# Reshaping a minibinder for a hydrogenase maturation protease

The target is a hydrogenase maturation protease from Mycobacteriaceae.

Target sequence: MTGETGGIVIIGIGNGYRRDDGVGVAVAAALDVRAIPSVVAKTGIADPMSLVEAWTGASLVVIIDAAIANPSDPGRIRRCDLTDLCIQSDGLHSHRIDIERTYALGRVLGRVPGELVLFTIEVPDTDHGIGLSRPVAGAVPKVVEMVVAEIGRALQAR

Starting binder sequence: SRRARILAALDREYRERVAEFRRKLRNLFREADGVEARFDREEAAGGLSEADERRIAETRRAIPEQREHLVDYLPNALADLREEIRRRARAV

In silico complex, binder last:
Amino acid sequence: MTGETGGIVIIGIGNGYRRDDGVGVAVAAALDVRAIPSVVAKTGIADPMSLVEAWTGASLVVIIDAAIANPSDPGRIRRCDLTDLCIQSDGLHSHRIDIERTYALGRVLGRVPGELVLFTIEVPDTDHGIGLSRPVAGAVPKVVEMVVAEIGRALQAR
Amino acid sequence: SRRARILAALDREYRERVAEFRRKLRNLFREADGVEARFDREEAAGGLSEADERRIAETRRAIPEQREHLVDYLPNALADLREEIRRRARAV
Repeated sequence: MTGETGGIVIIGIGNGYRRDDGVGVAVAAALDVRAIPSVVAKTGIADPMSLVEAWTGASLVVIIDAAIANPSDPGRIRRCDLTDLCIQSDGLHSHRIDIERTYALGRVLGRVPGELVLFTIEVPDTDHGIGLSRPVAGAVPKVVEMVVAEIGRALQAR
Repeated sequence: SRRARILAALDREYRERVAEFRRKLRNLFREADGVEARFDREEAAGGLSEADERRIAETRRAIPEQREHLVDYLPNALADLREEIRRRARAV
């Protein structure tokens, strides 16, 4: 058949064993349970090379990551796309993956997604342990619905 | 002992993840070499538009910057991995 379809990839950045650092993983897991056709949810991506590999061939990639900001507003959700990749990295130290620089790497290699959307969820400091703080946990279902809306938009456009 | 076996397994995991990271980096540098080789063939074949020539020049200029970015990333990535393994070992 034609090889014209690109899939939709959801990437949850973070470590579920580091309290709120696991928020991206929690969102990806919730989306995976939805079993949405043509959508793949991925976790465990911890370096720029693997991130480029994960989004290669995708028509849409949605990345969910924790962010730390000053002043702190835990649970705050931000959305960025390719035109305005948000600089929410003031004090963002938990993952050390710079999405903008990773996208530039992808461009050099000819391996960029059709669209890129980044959601960040502001967290307090991360600590060892399992479980999300209350404001961060409250953000999870909100981000899930925002991601579902992005998926719907992308599938409607084909 | 059980503790000693668990700590040995963590050490093996650390070494395996370091080797995997270095392998990914090596493979990506090889891929960048392939991009340069492809540009050489396109230029030799002729018929490139001015836009194509600009794209190729911009990409060639960006390749060493990305090589430096990935090389500079390595110490931080290894330090983060080492700290993760140390924390898990202390929990044993």

All structures, and the effect of every sequence change, are computed predictions rather than measurements.

## The contact around target M49

The first mutant swaps L to N at position 25, in the binder's first helix, where leucine rests against target M49. Applied to the starting design, this swap is predicted to strongly disfavor binding. Asparagine finds no steady partner, and binder F21 also loses its hold on that methionine. A short polar amide is probably a poor substitute for leucine beside a greasy side chain. The starting design remains the running best.

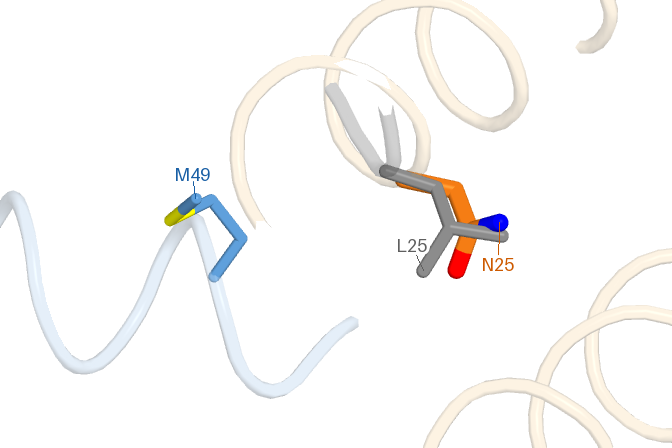
The L to N swap at position 25 beside target M49, with the old side chain in gray, the new one in orange and the target in blue. Throughout, dashed lines are the polar contacts of just the one model drawn; the discussion ignores those that don't recur across predictions.

The next mutant combines F to L at position 21, L to N at position 25 and R to D at position 87. In the first helix, F21 touches target D47 and M49, and L25 touches the same methionine; R87, in the second helix, has no steady partner. According to the prediction, this variant binds the target better than the running best.

The binder shifts its pose. Its D87 forms a salt bridge with target R18 and hydrogen bonds with target N15 and H128, while L21 keeps only target D47 and N25 now reaches target M49. A carboxylate suits this positive, polar patch of loops, which may explain the gain, though no swap can be credited alone. All three carry forward, including the asparagine that fares so poorly by itself.

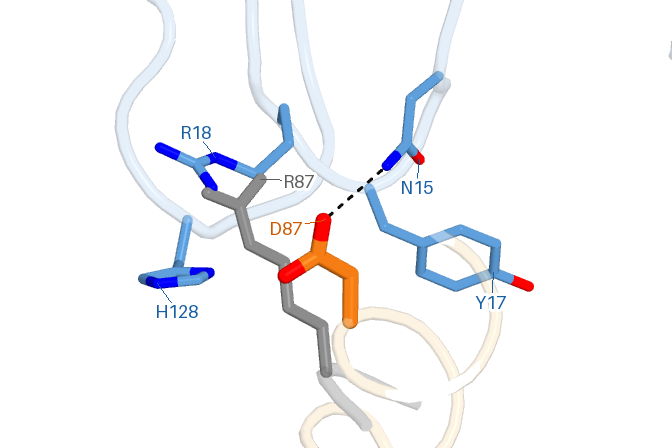
The R to D swap at position 87 with target N15, Y17, R18 and H128, the old binder laid onto the new pose.

## The second helix at target V108 and Y17

Now take A to F at position 62, where the binder's alanine only grazes target V108. Should the binder carry this swap, its predicted affinity falls sharply. The ring merely brushes target R107 and V108, and binder L70 loses contact with target L105. The added bulk may disturb nearby packing without finding a pocket, although these small changes hardly explain so large a drop.

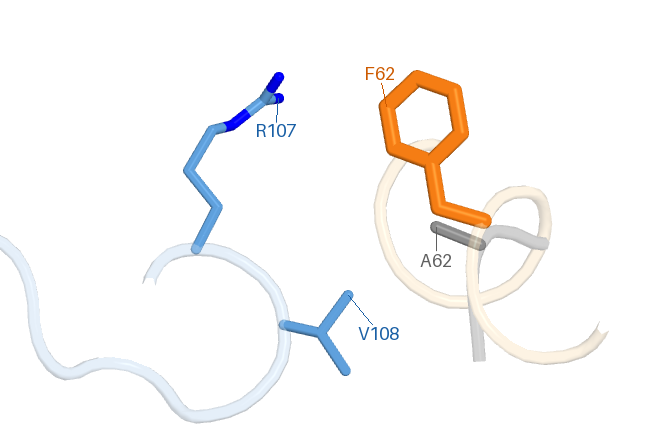
The A to F swap at position 62 beside target R107 and V108.

Farther along the helix comes R to H at position 88, where arginine lies against target Y17. With this swap, the modelled interaction is reinforced. Histidine stays against the tyrosine and adds a hydrogen bond to it. Its compact ring probably offers a packing surface and a well-placed polar atom at once, with less flexibility to give up than arginine. H88 joins the running best.

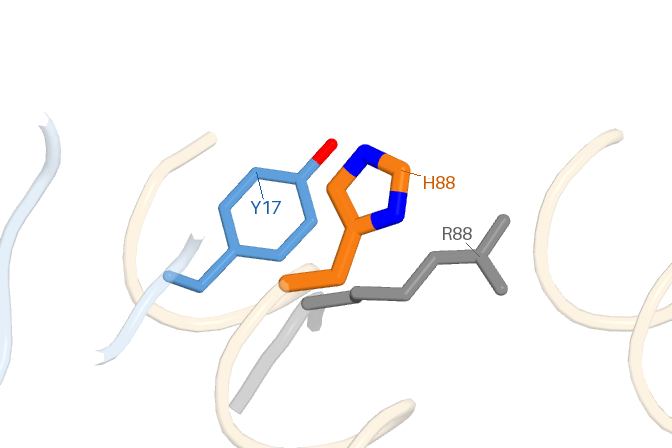
The R to H swap at position 88 beside target Y17.

## Along target G44 to M49

In the first helix, R to Y at position 17 replaces an arginine that only skims target G44. The variant's predicted affinity is far lower than that of the running best. No reliable bound pose emerges, so there are no contacts to explain the loss. Even a residue at the fringe of the interface is not necessarily free to change.

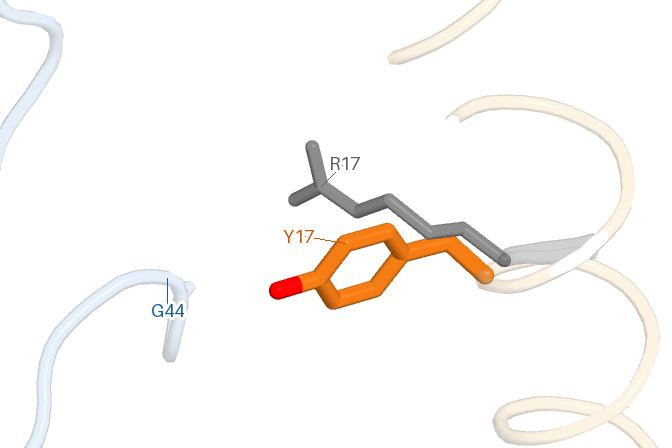
The R to Y swap at position 17 near target G44, the variant laid onto the earlier design's pose.

The next mutant swaps Y to A at position 73, in the second helix, where tyrosine lies across target P48, M49 and L105. Given this swap, binding is expected to improve. Alanine keeps only the proline contact, but binder H69 now reaches that proline too, and binder I63 regains target V108. A few contacts lapse, including that of binder L28 with target L105. Removing the large ring plausibly lets the helix settle more comfortably against the target. A73 is carried forward.

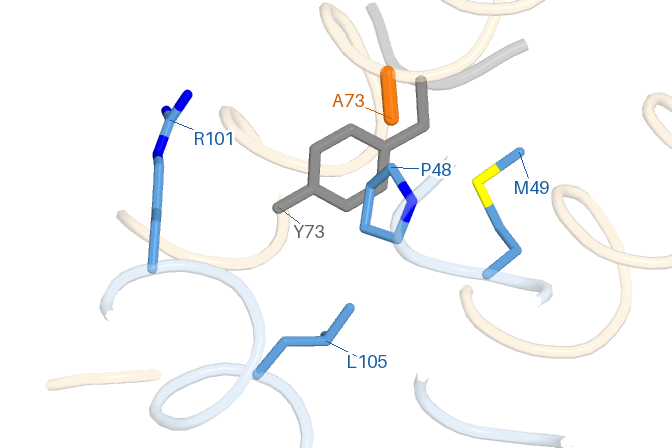
The Y to A swap at position 73 with target P48, M49, R101 and L105.

## The binder's tip and the faces of both helices

Near the binder's C terminus, A to Q at position 91 changes a residue that touches target Y17. Applied to the running best, the swap is predicted to be binding-neutral. Glutamine keeps the tyrosine and extends to target I130, but the extra contact may only repay the cost of ordering a longer side chain. Alanine stays.

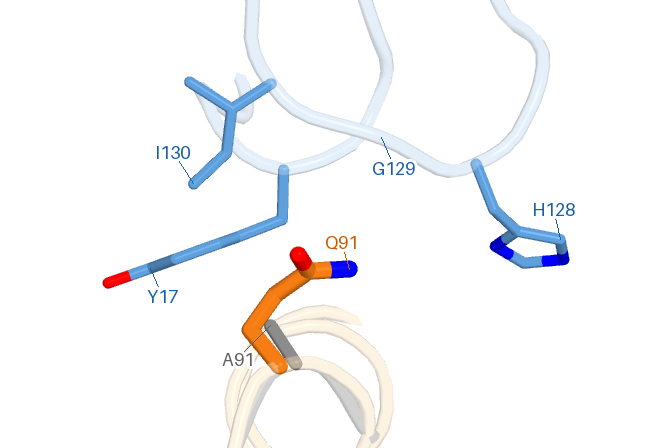
The A to Q swap at position 91 with target Y17, H128, G129 and I130.

Back in the first helix, N to R at position 25 replaces the asparagine resting on target M49. According to the prediction, this variant binds about as well as the running best. Arginine touches the same methionine, perhaps through its hydrocarbon stem. Binder A73 also gains that contact, while binder D72 loses its salt bridge with target R101. These changes seem to balance, and the swap is not kept.

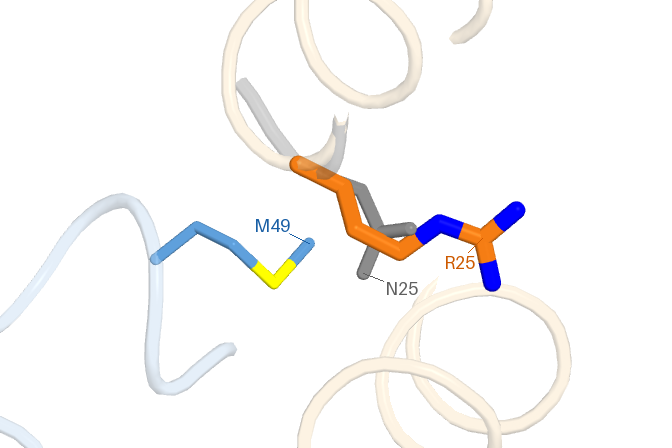
The N to R swap at position 25 beside target M49.

Three swaps come together next: K to W at position 24, L to W at position 28 and T to Y at position 59. In the first helix, K24 touches target M49, hydrogen-bonds to target S50 and pairs with the charge of target E53, while L28 sits against target M49 and L109. In the second, T59 meets target V108. Should the binder carry all three, its affinity is expected to fall steeply.

The mutant cannot be placed on the target with confidence. Three bulky rings may crowd the interface, and tryptophan cannot reproduce lysine's salt bridge, but the blame cannot be assigned to any one swap.

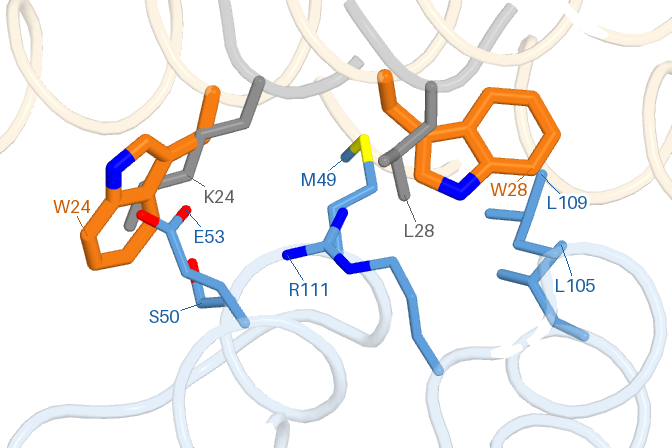
The L to W swap at position 28 and K to W swap at position 24 with target M49, S50, E53, L105, L109 and R111.

Another mutant joins N to F at position 25, H to F at position 69 and D to E at position 87. Binder N25 touches target M49, H69 in the second helix touches target P48 and R101, and D87 engages target N15, R18 and H128. Due to these swaps, the modelled interaction is undermined.

Binder F25 keeps the methionine, and F69 adds target T102 and L105. Binder E87 retains the salt bridge and the bond to target N15, but lacks aspartate's backbone hydrogen bond with target H128. Elsewhere, binder K24 slips off target M49 and binder I63 off target V108. The larger side chains may nudge the helices out of position, though their separate effects are unknown. None is kept.

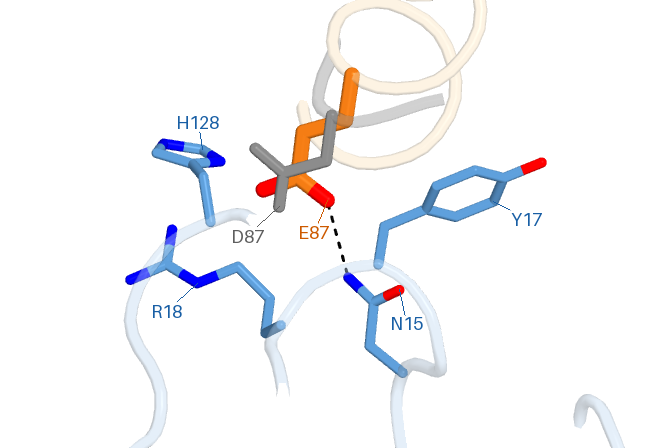
The D to E swap at position 87 with target N15, Y17, R18 and H128.

## Near target H128 and L109

Consider R to N at position 90, late in the second helix, where arginine leans on target H128 and sits near the like charge of target R18. The variant's predicted affinity is similar to that of the running best. Asparagine makes no lasting contact with the target, so relief from repulsion may be offset by lost packing. The binder keeps R90.

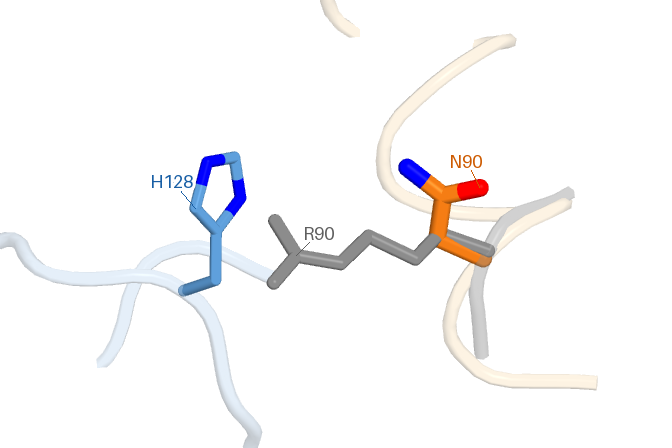
The R to N swap at position 90 near target H128.

The swap of L to M at position 28 alters the first helix where it meets target M49 and L109. Given this swap, binding is expected to be essentially unaltered. Methionine keeps both partners and also reaches target V52. Either medium-sized hydrophobic side chain appears to serve this nonpolar patch, and leucine stays.

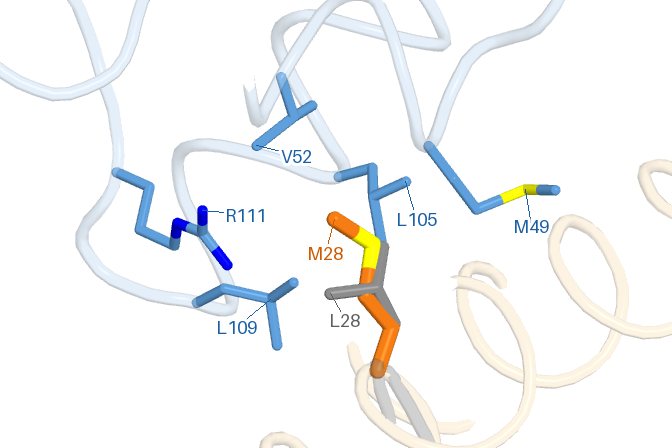
The L to M swap at position 28 with target M49, V52, L105, L109 and R111.

## Around target P48 and M49

Along the second helix, one mutant combines H to Y at position 69, A to K at position 77 and H to Q at position 88. Beforehand, H69 touches target P48 and R101, A77 touches target D47, and H88 both packs against and hydrogen-bonds to target Y17. Applied to the running best, the combination is predicted to disfavor binding.

Binder Y69 adds contacts with target T102 and L105, including a hydrogen bond to the threonine. Binder K77 reaches target P48 and bonds to the backbone of target R96. However, Q88 touches target Y17 without a hydrogen bond, and binder D72 loses its salt bridge. The losses may outweigh the additions, but this mutant cannot separate the three swaps.

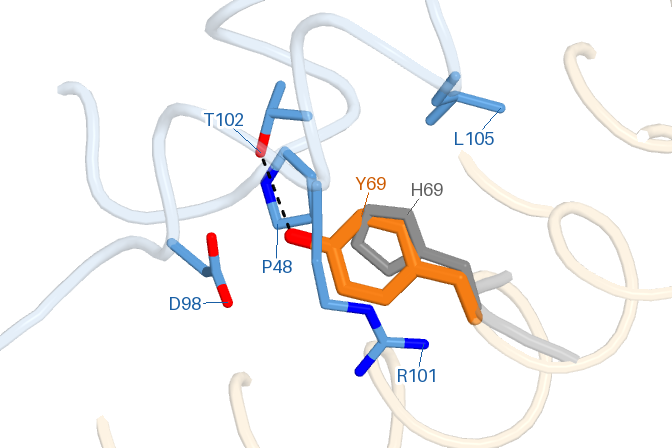
The H to Y swap at position 69 with target P48, D98, R101, T102 and L105.

Next, N to D at position 25 changes the charge of the binder residue lying on target M49 while preserving its shape. According to the prediction, this variant binds worse than the running best. Aspartate scarcely reaches the methionine, and binder I63 and D72 lose their contacts with target V108 and R101, respectively. A short, charged side chain is probably costly to strip of water beside a nonpolar surface. Arginine, tolerated here, can hold its charge farther away.

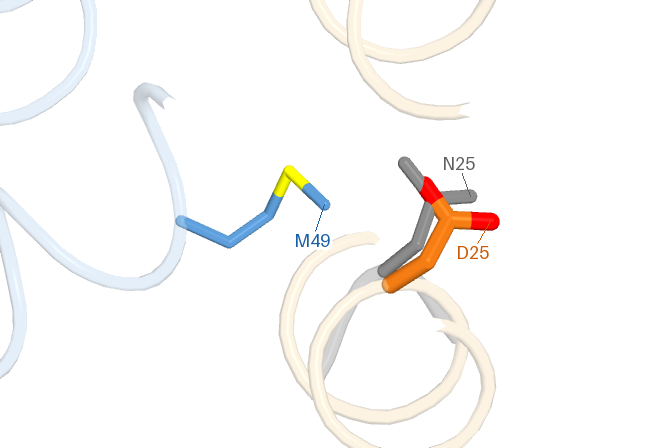
The N to D swap at position 25 beside target M49.

## Opposite ends of the second helix's contact surface

The swap of T to W at position 59 enlarges a binder residue that rests on target V108. Should the binder carry it, predicted affinity holds about steady. Tryptophan keeps that contact and adds a hydrogen bond to the valine's backbone. There seems to be room for a large ring here, but the new bond may be worth little more than one to water. Threonine stays.

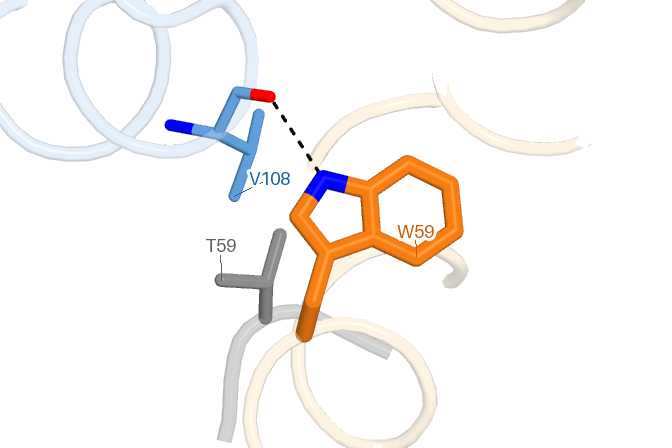
The T to W swap at position 59 beside target V108.

At the other end, H to L at position 88 replaces the histidine that lies against target Y17 and hydrogen-bonds to it. Due to this swap, the modelled interaction is severely undermined. Leucine still touches the tyrosine but cannot form the bond, and distant contacts made by binder L28, I63 and D72 also disappear. Arginine and glutamine lack this bond too, which suggests that histidine's particular geometry helps hold the whole binder in place.

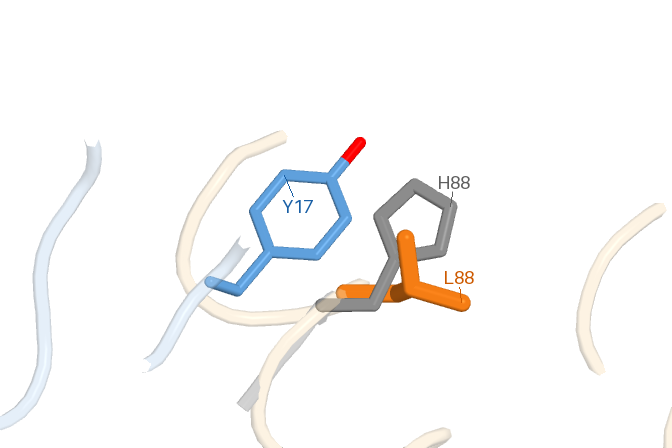
The H to L swap at position 88 beside target Y17.

## The whole interface

The best design overall carries F to L at position 21, L to N at position 25, Y to A at position 73, R to D at position 87 and R to H at position 88. It is predicted to bind far better than the starting design, and its interface is modelled with confidence.

Final binder sequence: SRRARILAALDREYRERVAELRRKNRNLFREADGVEARFDREEAAGGLSEADERRIAETRRAIPEQREHLVDALPNALADLREEIRDHARAV

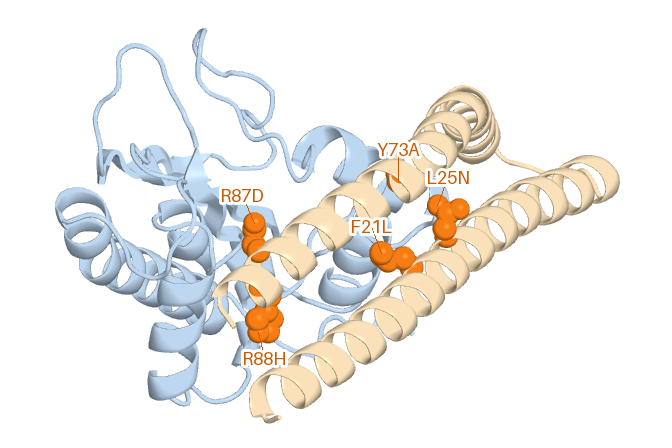
The whole final complex, with the target in pale blue, the binder in pale orange and side chains that differ from the start as orange spheres.

At the target's loops, the predictions favor precise polar partners: a histidine at binder position 88 for target Y17 and, on less isolated evidence, an aspartate at 87 for target N15, R18 and H128.

Across target P48, M49, L105, V108 and L109, they favor modestly sized, mostly nonpolar side chains. Alanine beats tyrosine at binder position 73, leucine or methionine serves at 28, and binder I63, Q66, H69 and L70 extend the packing. At position 25, leucine is preferred to asparagine in the starting pose, while asparagine and arginine serve about equally in the shifted one. Around this patch, binder K24, E31 and D72 pair with the opposite charges of target E53, R111 and R101.

The predictions argue against tyrosine at binder position 17, aspartate at 25, phenylalanine at 62, leucine at 88, and large rings placed at 24, 28 and 59 together. They also give little reward for extra contacts alone, since longer side chains at 28, 59 and 91 each add one and leave expected binding about the same.